Mutating a nanobody against Fervidobacterium nodosum acylphosphatase

A proline in a loop of the target, acylphosphatase from Fervidobacterium nodosum, lay at the centre of the site, cradled by side chains of the starting nanobody.

Target sequence: MLEVWKKWNVRGVVQGVGFRHFVKNVARAIGVRGYVKNEDDGSVTIVAGGNDEQIKELFRRIMEGNGWSYISDYDEIDLPKQEYKDFHVEF

Starting binder: EVQLVESGGGLVQPGGSLTLSCAASGSISSTDIMAWYRQAPGKKRELVAGISSDGITEYADSVKGRFTISRDNAKNSVYLQMNSLRAEDTAVYYCAVLPGPNYGDIHWGQGTLVTVSS

Structure prediction before any mutation:
């Protein structure tokens, strides 16, 4: 498989702490495509696509956080190939 | 709202074959991907195969060459032909619809059990 696509839902202190912009900046720097979105229940959803190394690196950076975020739990699921051209924040 | 109904699961011997079917009711966009996932006891749910509305397919490495996904857009149905079944294919198989460009909530069926055992 040339690409890996994942959907994460992360929970904890992840809204109102600059987390979505942190994820976007890291994803763009690595070359990962997809999006990040706040959910109404206080969680954050991340859809990410790239090669295996890029996805592992993005996930590692997400779990480390930006100094203000804290992830207490997450879910992960593989997705079929998606058609995103860049990485953006969804509102 | 989309509702998904799977069928075709059962008990089969190693080396055997099964065909899973899934019918969707409600609205499905022409940009939605239909897929099969499976979940063995104590394991995470994993993608088995996916198919776009224009017929582009994708398979997990573990099933490539043995499983075939197909889709009937007129019936809003997706099928999984499973050949050369192995014990490790034992799982609950879930039909899924992945919404188009926004990729919001995945819609899941209730699952159908496939048991591969002698």
């Amino acid at each position: 498989m040339l690409e890996v696509w994942k959907k994460w839902n992360v929970r904890g202190v992840v809204q109102g702490v600059g987390f979505r912009h942190f994820v976007k900046n890291v994803a763009r720097a690595i070359g990962v495509r997809g999006y990040v979105k706040n959910e109404d229940d206080g969680s954050v959803t991340i859809v990410a696509g790239g090669n295996d190394e890029q996805i592992k690196e993005l996930f590692r950076r997400i779990m480390e956080g930006n100094g203000w975020s804290y992830i207490s739990d997450y879910d992960e699921i593989d997705l079929p190939k998606q058609e995103y051209k860049d990485f953006h924040v969804e509102f | 709202e989309v509702q998904l109904v799977e069928s075709g699961g059962g008990l089969v011997q190693p080396g055997g074959s099964l065909t899973l079917s899934c019918a969707a009711s409600g609205s499905i966009s022409s940009t939605d991907i239909m897929a099969w996932y499976r979940q063995a006891p104590g394991k995470k749910r994993e993608l088995v195969a996916g198919i776009s509305s224009d017929g582009i397919t994708e398979y997990a490495d573990s099933v490539k060459g043995r499983f075939t996904i197909s889709r009937d857009n007129a019936k809003n149905s997706v099928y999984l032909q499973m050949n050369s079944l192995r014990a490790e294919d034992t799982a609950v198989y879930y039909c899924a619809v992945l919404p188009g460009p926004n990729y919001g909530d995945i819609h899941w069926g209730q699952g159908t059990l496939v048991t591969v055992s002698s």

All structures and outcomes here came from computation rather than experiment. Numbering runs sequentially along each chain, not by an antibody scheme, and every mutation was in the binder.

Initially, target Pro80 was surrounded by binder Ile33 (CDR1), Leu47 (framework), Glu58 (CDR2) and Leu98 (CDR3). Target Ile77, on a strand, met binder Tyr37, Ile106 and Trp108. Each mutant was built from and compared with the current lead, at first this starting design.

The E58W mutant ranked far worse. Binder Glu58 had rested against target Pro80 and hydrogen-bonded to the Lys81 backbone. Tryptophan is bulkier and cannot accept that bond, which may be why no reliable complex emerged.

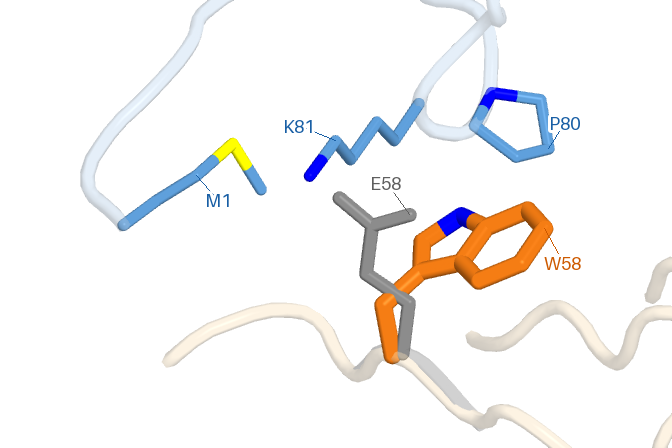
E58W overlaid on the earlier pose, with the old side chain gray, the new one orange, and target Met1, Pro80 and Lys81 blue. Throughout, dashed lines are the polar contacts of just the one model drawn; the description keeps to bonds found in a majority of the models.

N102S, in CDR3, left predicted affinity about the same and was not kept. A backbone hydrogen bond to target Tyr35 gave way to glancing contact with Tyr35 and Tyr84, suggesting that the bond contributed little.

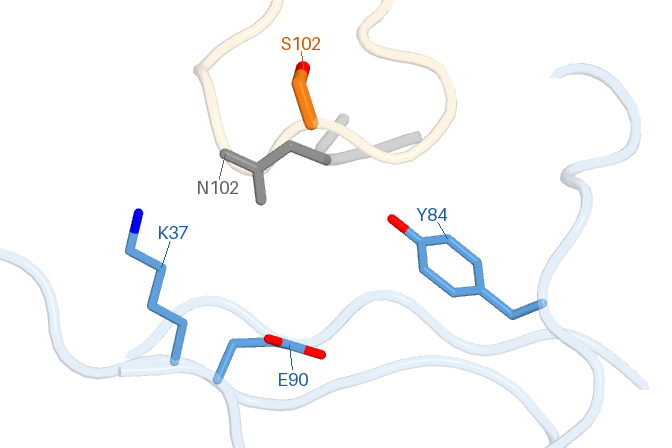
N102S beside target Lys37, Tyr84 and Glu90.

Together, I33P, Y103I, G104Q and D105R made a far poorer predicted binder. The original residues had contacted target Pro80, Gln82 and Lys7, but the mutant could not be placed with confidence. Proline may have distorted CDR1, or arginine repelled Lys7, though neither was tested alone.

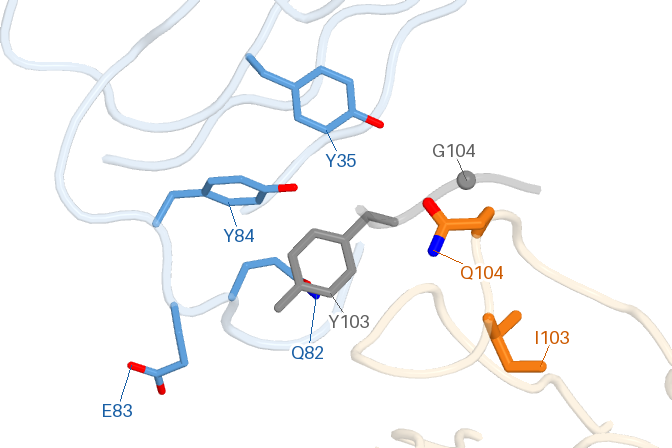
Y103I and G104Q overlaid on the earlier pose, near target Tyr35, Gln82, Glu83 and Tyr84.

Combining E58Q, G100E, Y103F and I106E sharply lowered predicted affinity and left the binding geometry uncertain. The mutations neutralized the carboxylate at the target Lys81 backbone, removed the hydroxyl bonded to Gln82, and put a charge where isoleucine had met Ile77. Any of these could have hurt.

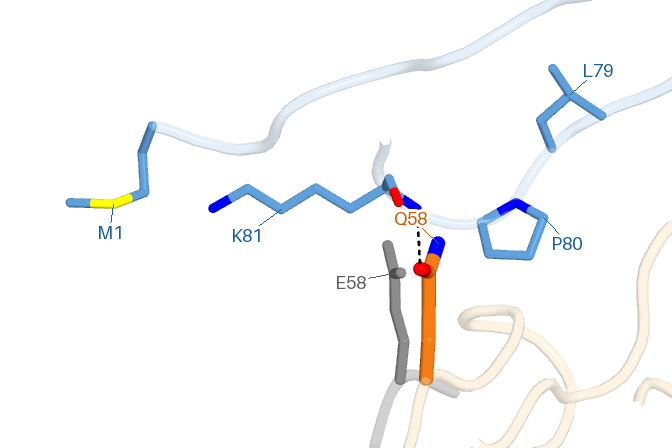
E58Q with target Met1, Leu79, Pro80 and Lys81.

Y103Q ranked level with the current lead, which was retained. Glutamine gave up the tyrosine's packing and hydrogen bonding with target Gln82. Perhaps in compensation, binder Asp105 formed a salt bridge with target Lys7, while binder Pro101 traded its backbone bond to target Tyr84 for packing.

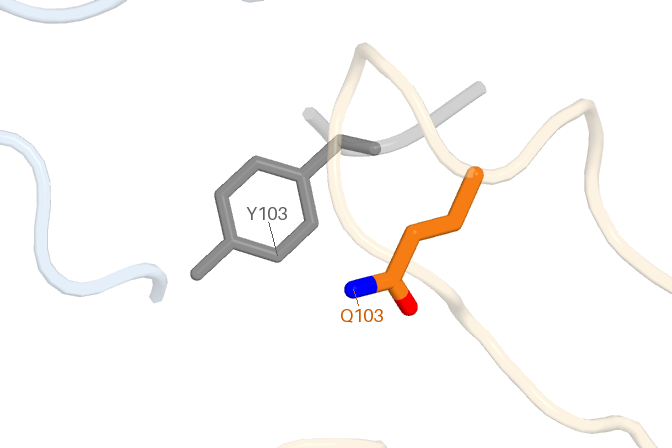
Y103Q, with the old binder overlaid on the new pose.

P101R ranked better and became the current lead. Proline's backbone bond to target Tyr84 was replaced by arginine lying against Glu83, and binder Gly100 gained a backbone-to-backbone hydrogen bond with that glutamate. A flexible, positive residue plausibly suited this acidic spot.

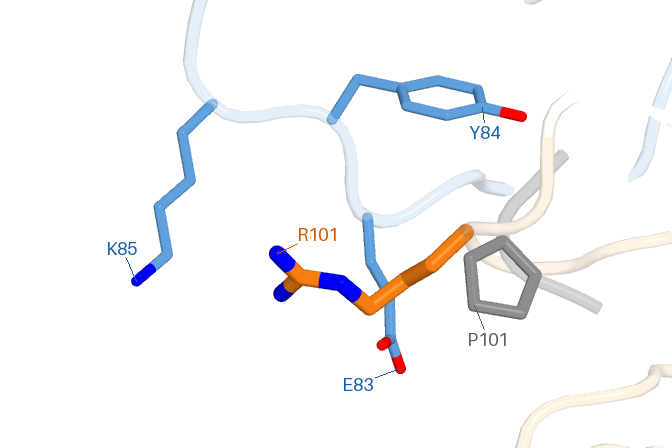
P101R alongside target Glu83, Tyr84 and Lys85.

D105E underperformed in silico. Binder Asp105 had been near the like-charged target Glu39, whereas the longer glutamate found no lasting partner. These contacts did not explain the decline.

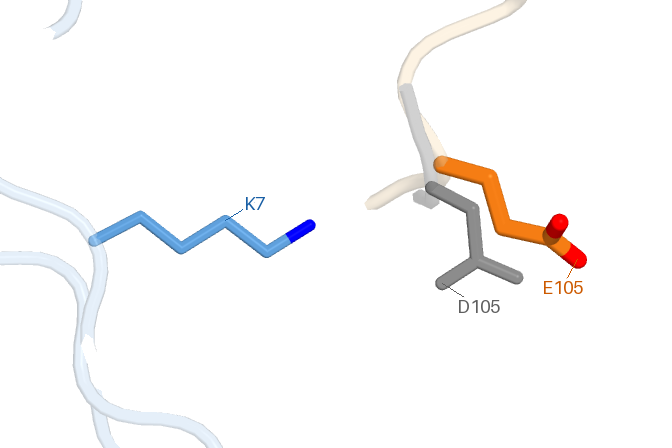
D105E near target Lys7.

E58F with D105Q was predicted to destabilize the complex greatly, and no dependable pose was found. Like tryptophan, phenylalanine could not keep the hydrogen bond to the target Lys81 backbone. That was a likely cause, although D105Q may have contributed.

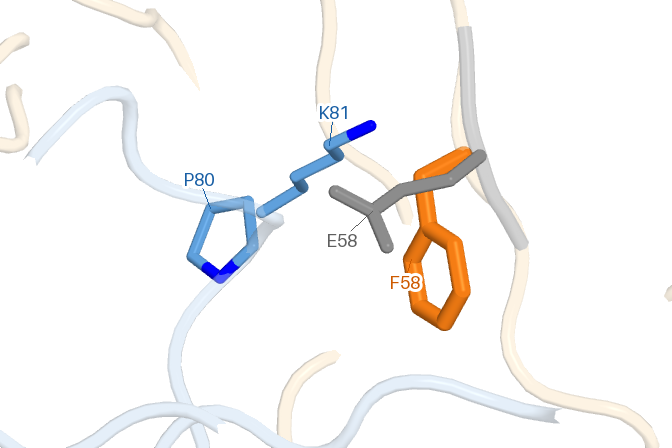
E58F overlaid on the earlier pose, beside target Pro80 and Lys81.

With Y103K, predicted affinity fell. In the current lead, binder Tyr103 lay against target Tyr35, Tyr84 and Glu90 and hydrogen-bonded to Glu90. Lysine kept those neighbours and made a salt bridge with Glu90, but binder Gly100 lost its backbone bond to target Glu83. The charge pair apparently did not repay losing the ring and that bond.

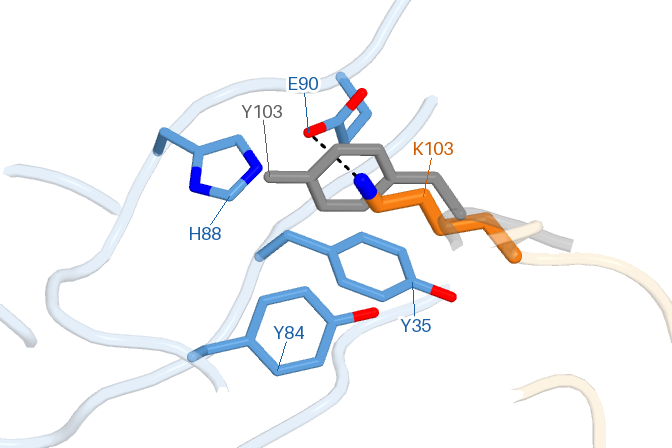
Y103K among target Tyr35, Tyr84, His88 and Glu90.

The mutant carrying G100H, R101K, Y103F and G104Y was a poorer predicted binder. CDR3 changed partners: Phe103 packed against target Lys7 and Leu79, and binder Tyr104 reached target Glu39 and Asp41. The hydrogen bonds to target Glu83 and Glu90 disappeared, perhaps outweighing the new contacts.

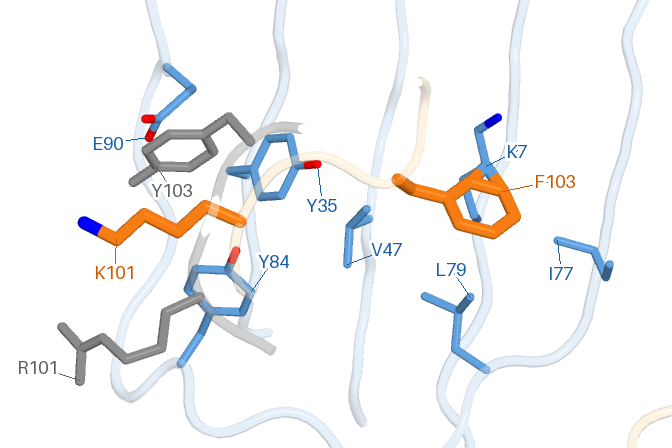
Y103F and R101K, with the old binder on the new pose, amid target Lys7, Tyr35, Val47, Ile77, Leu79, Tyr84 and Glu90.

L98I plus G100R outperformed the current lead in silico, and both were carried forward. Isoleucine preserved the packing against target Pro80. Arginine kept the backbone bond to target Glu83 while adding a salt bridge to it and packing along Gln82 and Glu83. Those additions offered a plausible explanation, though neither mutation was isolated.

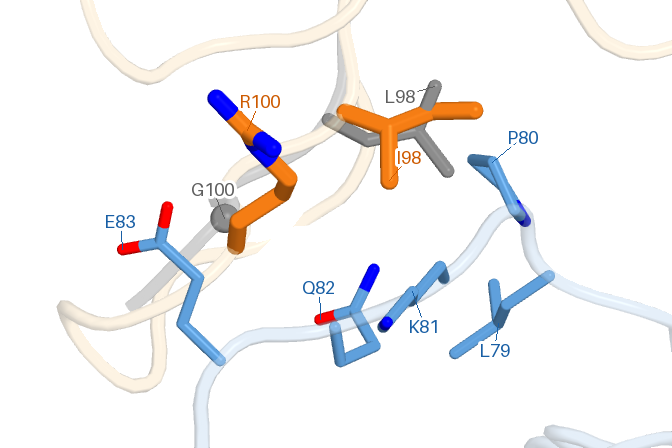
G100R and L98I along target Leu79, Pro80, Lys81, Gln82 and Glu83.

I33W paired with R101Q ranked worse. Tryptophan still met target Pro80, but neutral glutamine lost the salt bridge that binder Arg101 now made with target Glu83. Binder Arg100 also lost its packing and backbone bond there, so a looser hold on Glu83 may have been responsible.

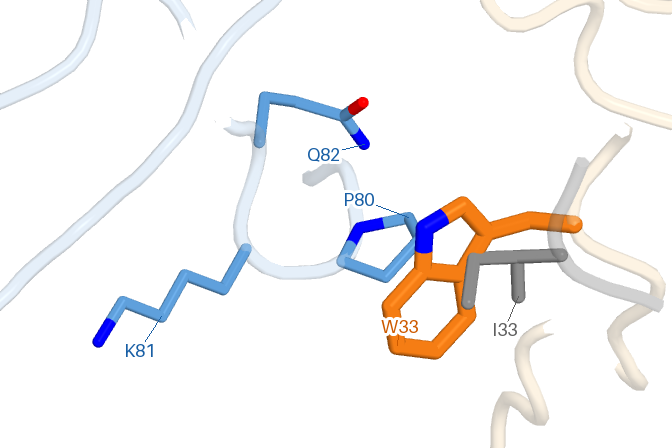
I33W beside target Pro80, Lys81 and Gln82.

Y103M and I106V together lowered predicted affinity. Methionine retained most of the tyrosine's contacts but stopped packing against target Tyr84, while valine, like isoleucine, only grazed Lys7 and Leu79. Binder framework residues Tyr37 and Arg45 also came away from target Ile77, hinting at a cost beyond CDR3.

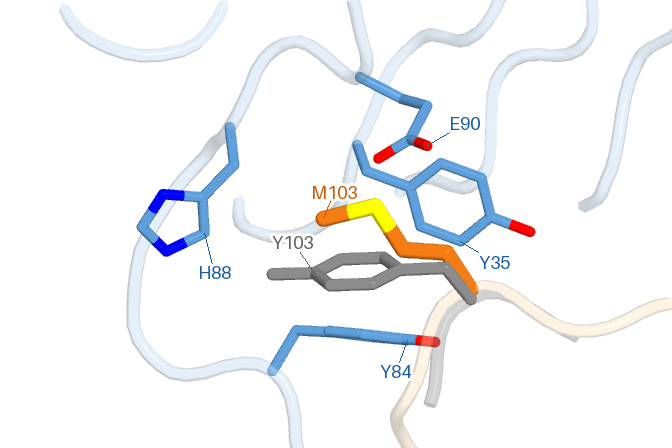
Y103M among target Tyr35, Tyr84, His88 and Glu90.

P99Y with R101Y underperformed in silico. Neither tyrosine engaged the target steadily, so the proline's backbone bond to target Gln82 and the arginine's salt bridge to Glu83 were forfeited. Gains elsewhere, at target Tyr35, Lys7 and Ile77, seemed insufficient to compensate.

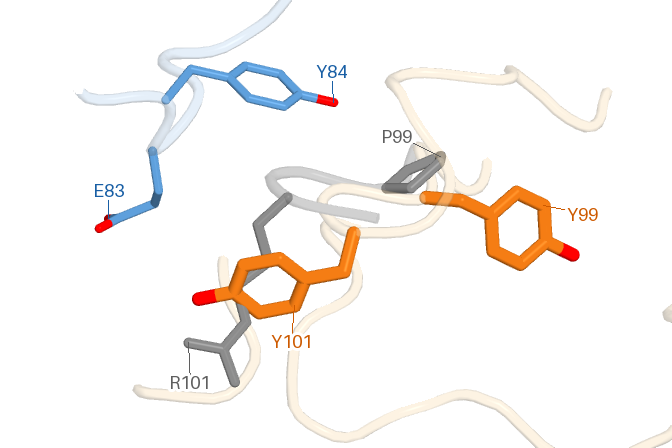
R101Y and P99Y near target Glu83 and Tyr84.

I33F and Y103L were jointly predicted to destabilize the complex. Phenylalanine abandoned the isoleucine's contact with target Pro80, and leucine settled against Tyr35, Val47 and Gln82. The binder's Arg100 and Arg101 both lost contacts with target Glu83, leaving several possible causes.

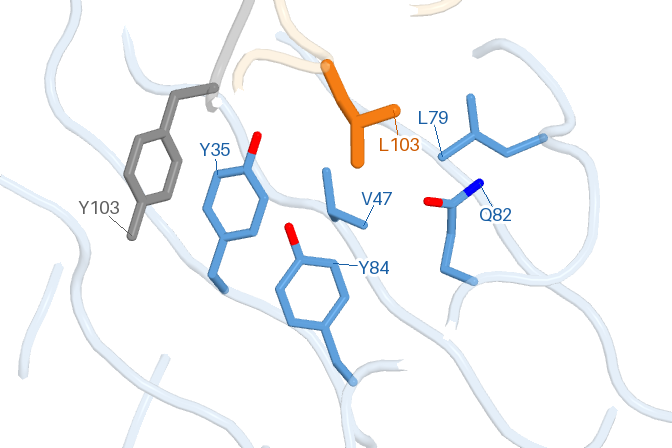
Y103L, with the old binder on the new pose, near target Tyr35, Val47, Leu79, Gln82 and Tyr84.

With T57P, P99S, G104N and D105E, predicted affinity rose, and this mutant became the current lead. The pose shifted. Where binder Gly104 had only brushed target Tyr35, asparagine hydrogen-bonded to Tyr35 and Gln82, bonded through its backbone to Lys7, and packed against Val47 and Leu79. Binder Ile106 returned to target Ile77, while binder Arg100 lost its packing and backbone bond at target Glu83. The other new residues made little or no contact. A small amide seemed well suited to this partly polar niche, but the gain belonged to the whole combination.

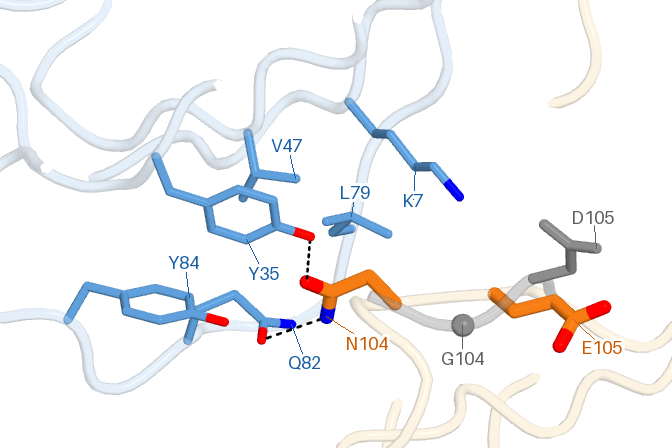
G104N and D105E, with the old binder on the new pose, amid target Lys7, Tyr35, Val47, Leu79, Gln82 and Tyr84.

E58R gave a poorer predicted binder. Arginine lost the glutamate's packing against target Pro80 and its bond to the Lys81 backbone. It lay against the positive Lys81 instead, where repulsion probably added to the cost.

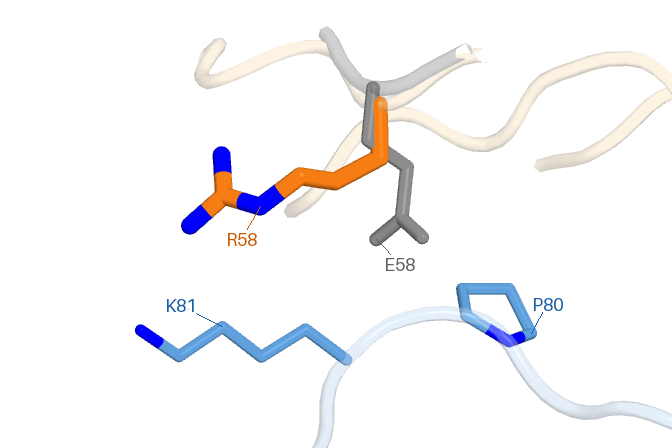
E58R beside target Pro80 and Lys81.

The best design overall carried T57P, L98I, P99S, G100R, P101R, G104N and D105E. It ranked far better than the start, and its interface was predicted with confidence.

Final binder: EVQLVESGGGLVQPGGSLTLSCAASGSISSTDIMAWYRQAPGKKRELVAGISSDGIPEYADSVKGRFTISRDNAKNSVYLQMNSLRAEDTAVYYCAVISRRNYNEIHWGQGTLVTVSS

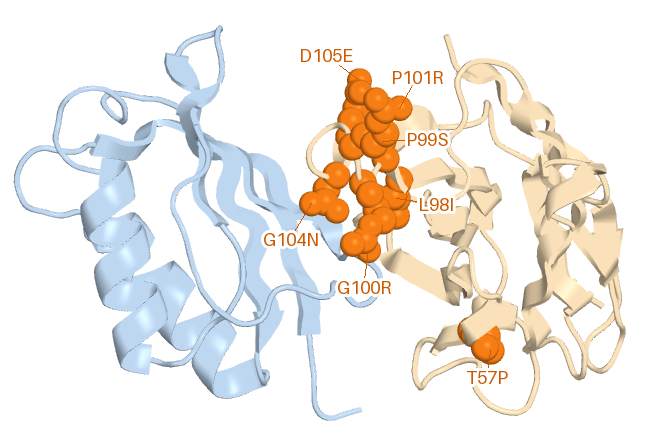
The final complex, with the target pale blue, the binder pale orange, and side chains that differ from the start as orange spheres.

The predictions favored a hydrophobic surface over target Ile77, Leu79 and Pro80, supplied by binder Ile33, Tyr37, Leu47, Ile98, Ile106 and Trp108. Beside it, they favored binder Glu58 as a hydrogen-bond acceptor for the target Lys81 backbone. Every mutant that replaced it ranked worse, and aromatic or positive side chains there looked best avoided. Mutants altering binder Ile33 or Ile106 also fell behind, though always alongside other mutations.

In CDR3, the predictions favored tyrosine at 103, against target Tyr35, Lys37 and Glu90, although glutamine was tolerated early on. Within the best combination, they favored a compact amide at 104, able both to hydrogen-bond and to pack. Arginines at binder positions 100 and 101 accompanied gains near target Glu83, but were not among the final pose's main contacts. Mutants introducing aromatic rings at binder positions 33, 99, 100, 101 or 104 all underperformed, so the predictions argued against such added bulk and for extending polar contacts while keeping the packing around target Pro80 intact.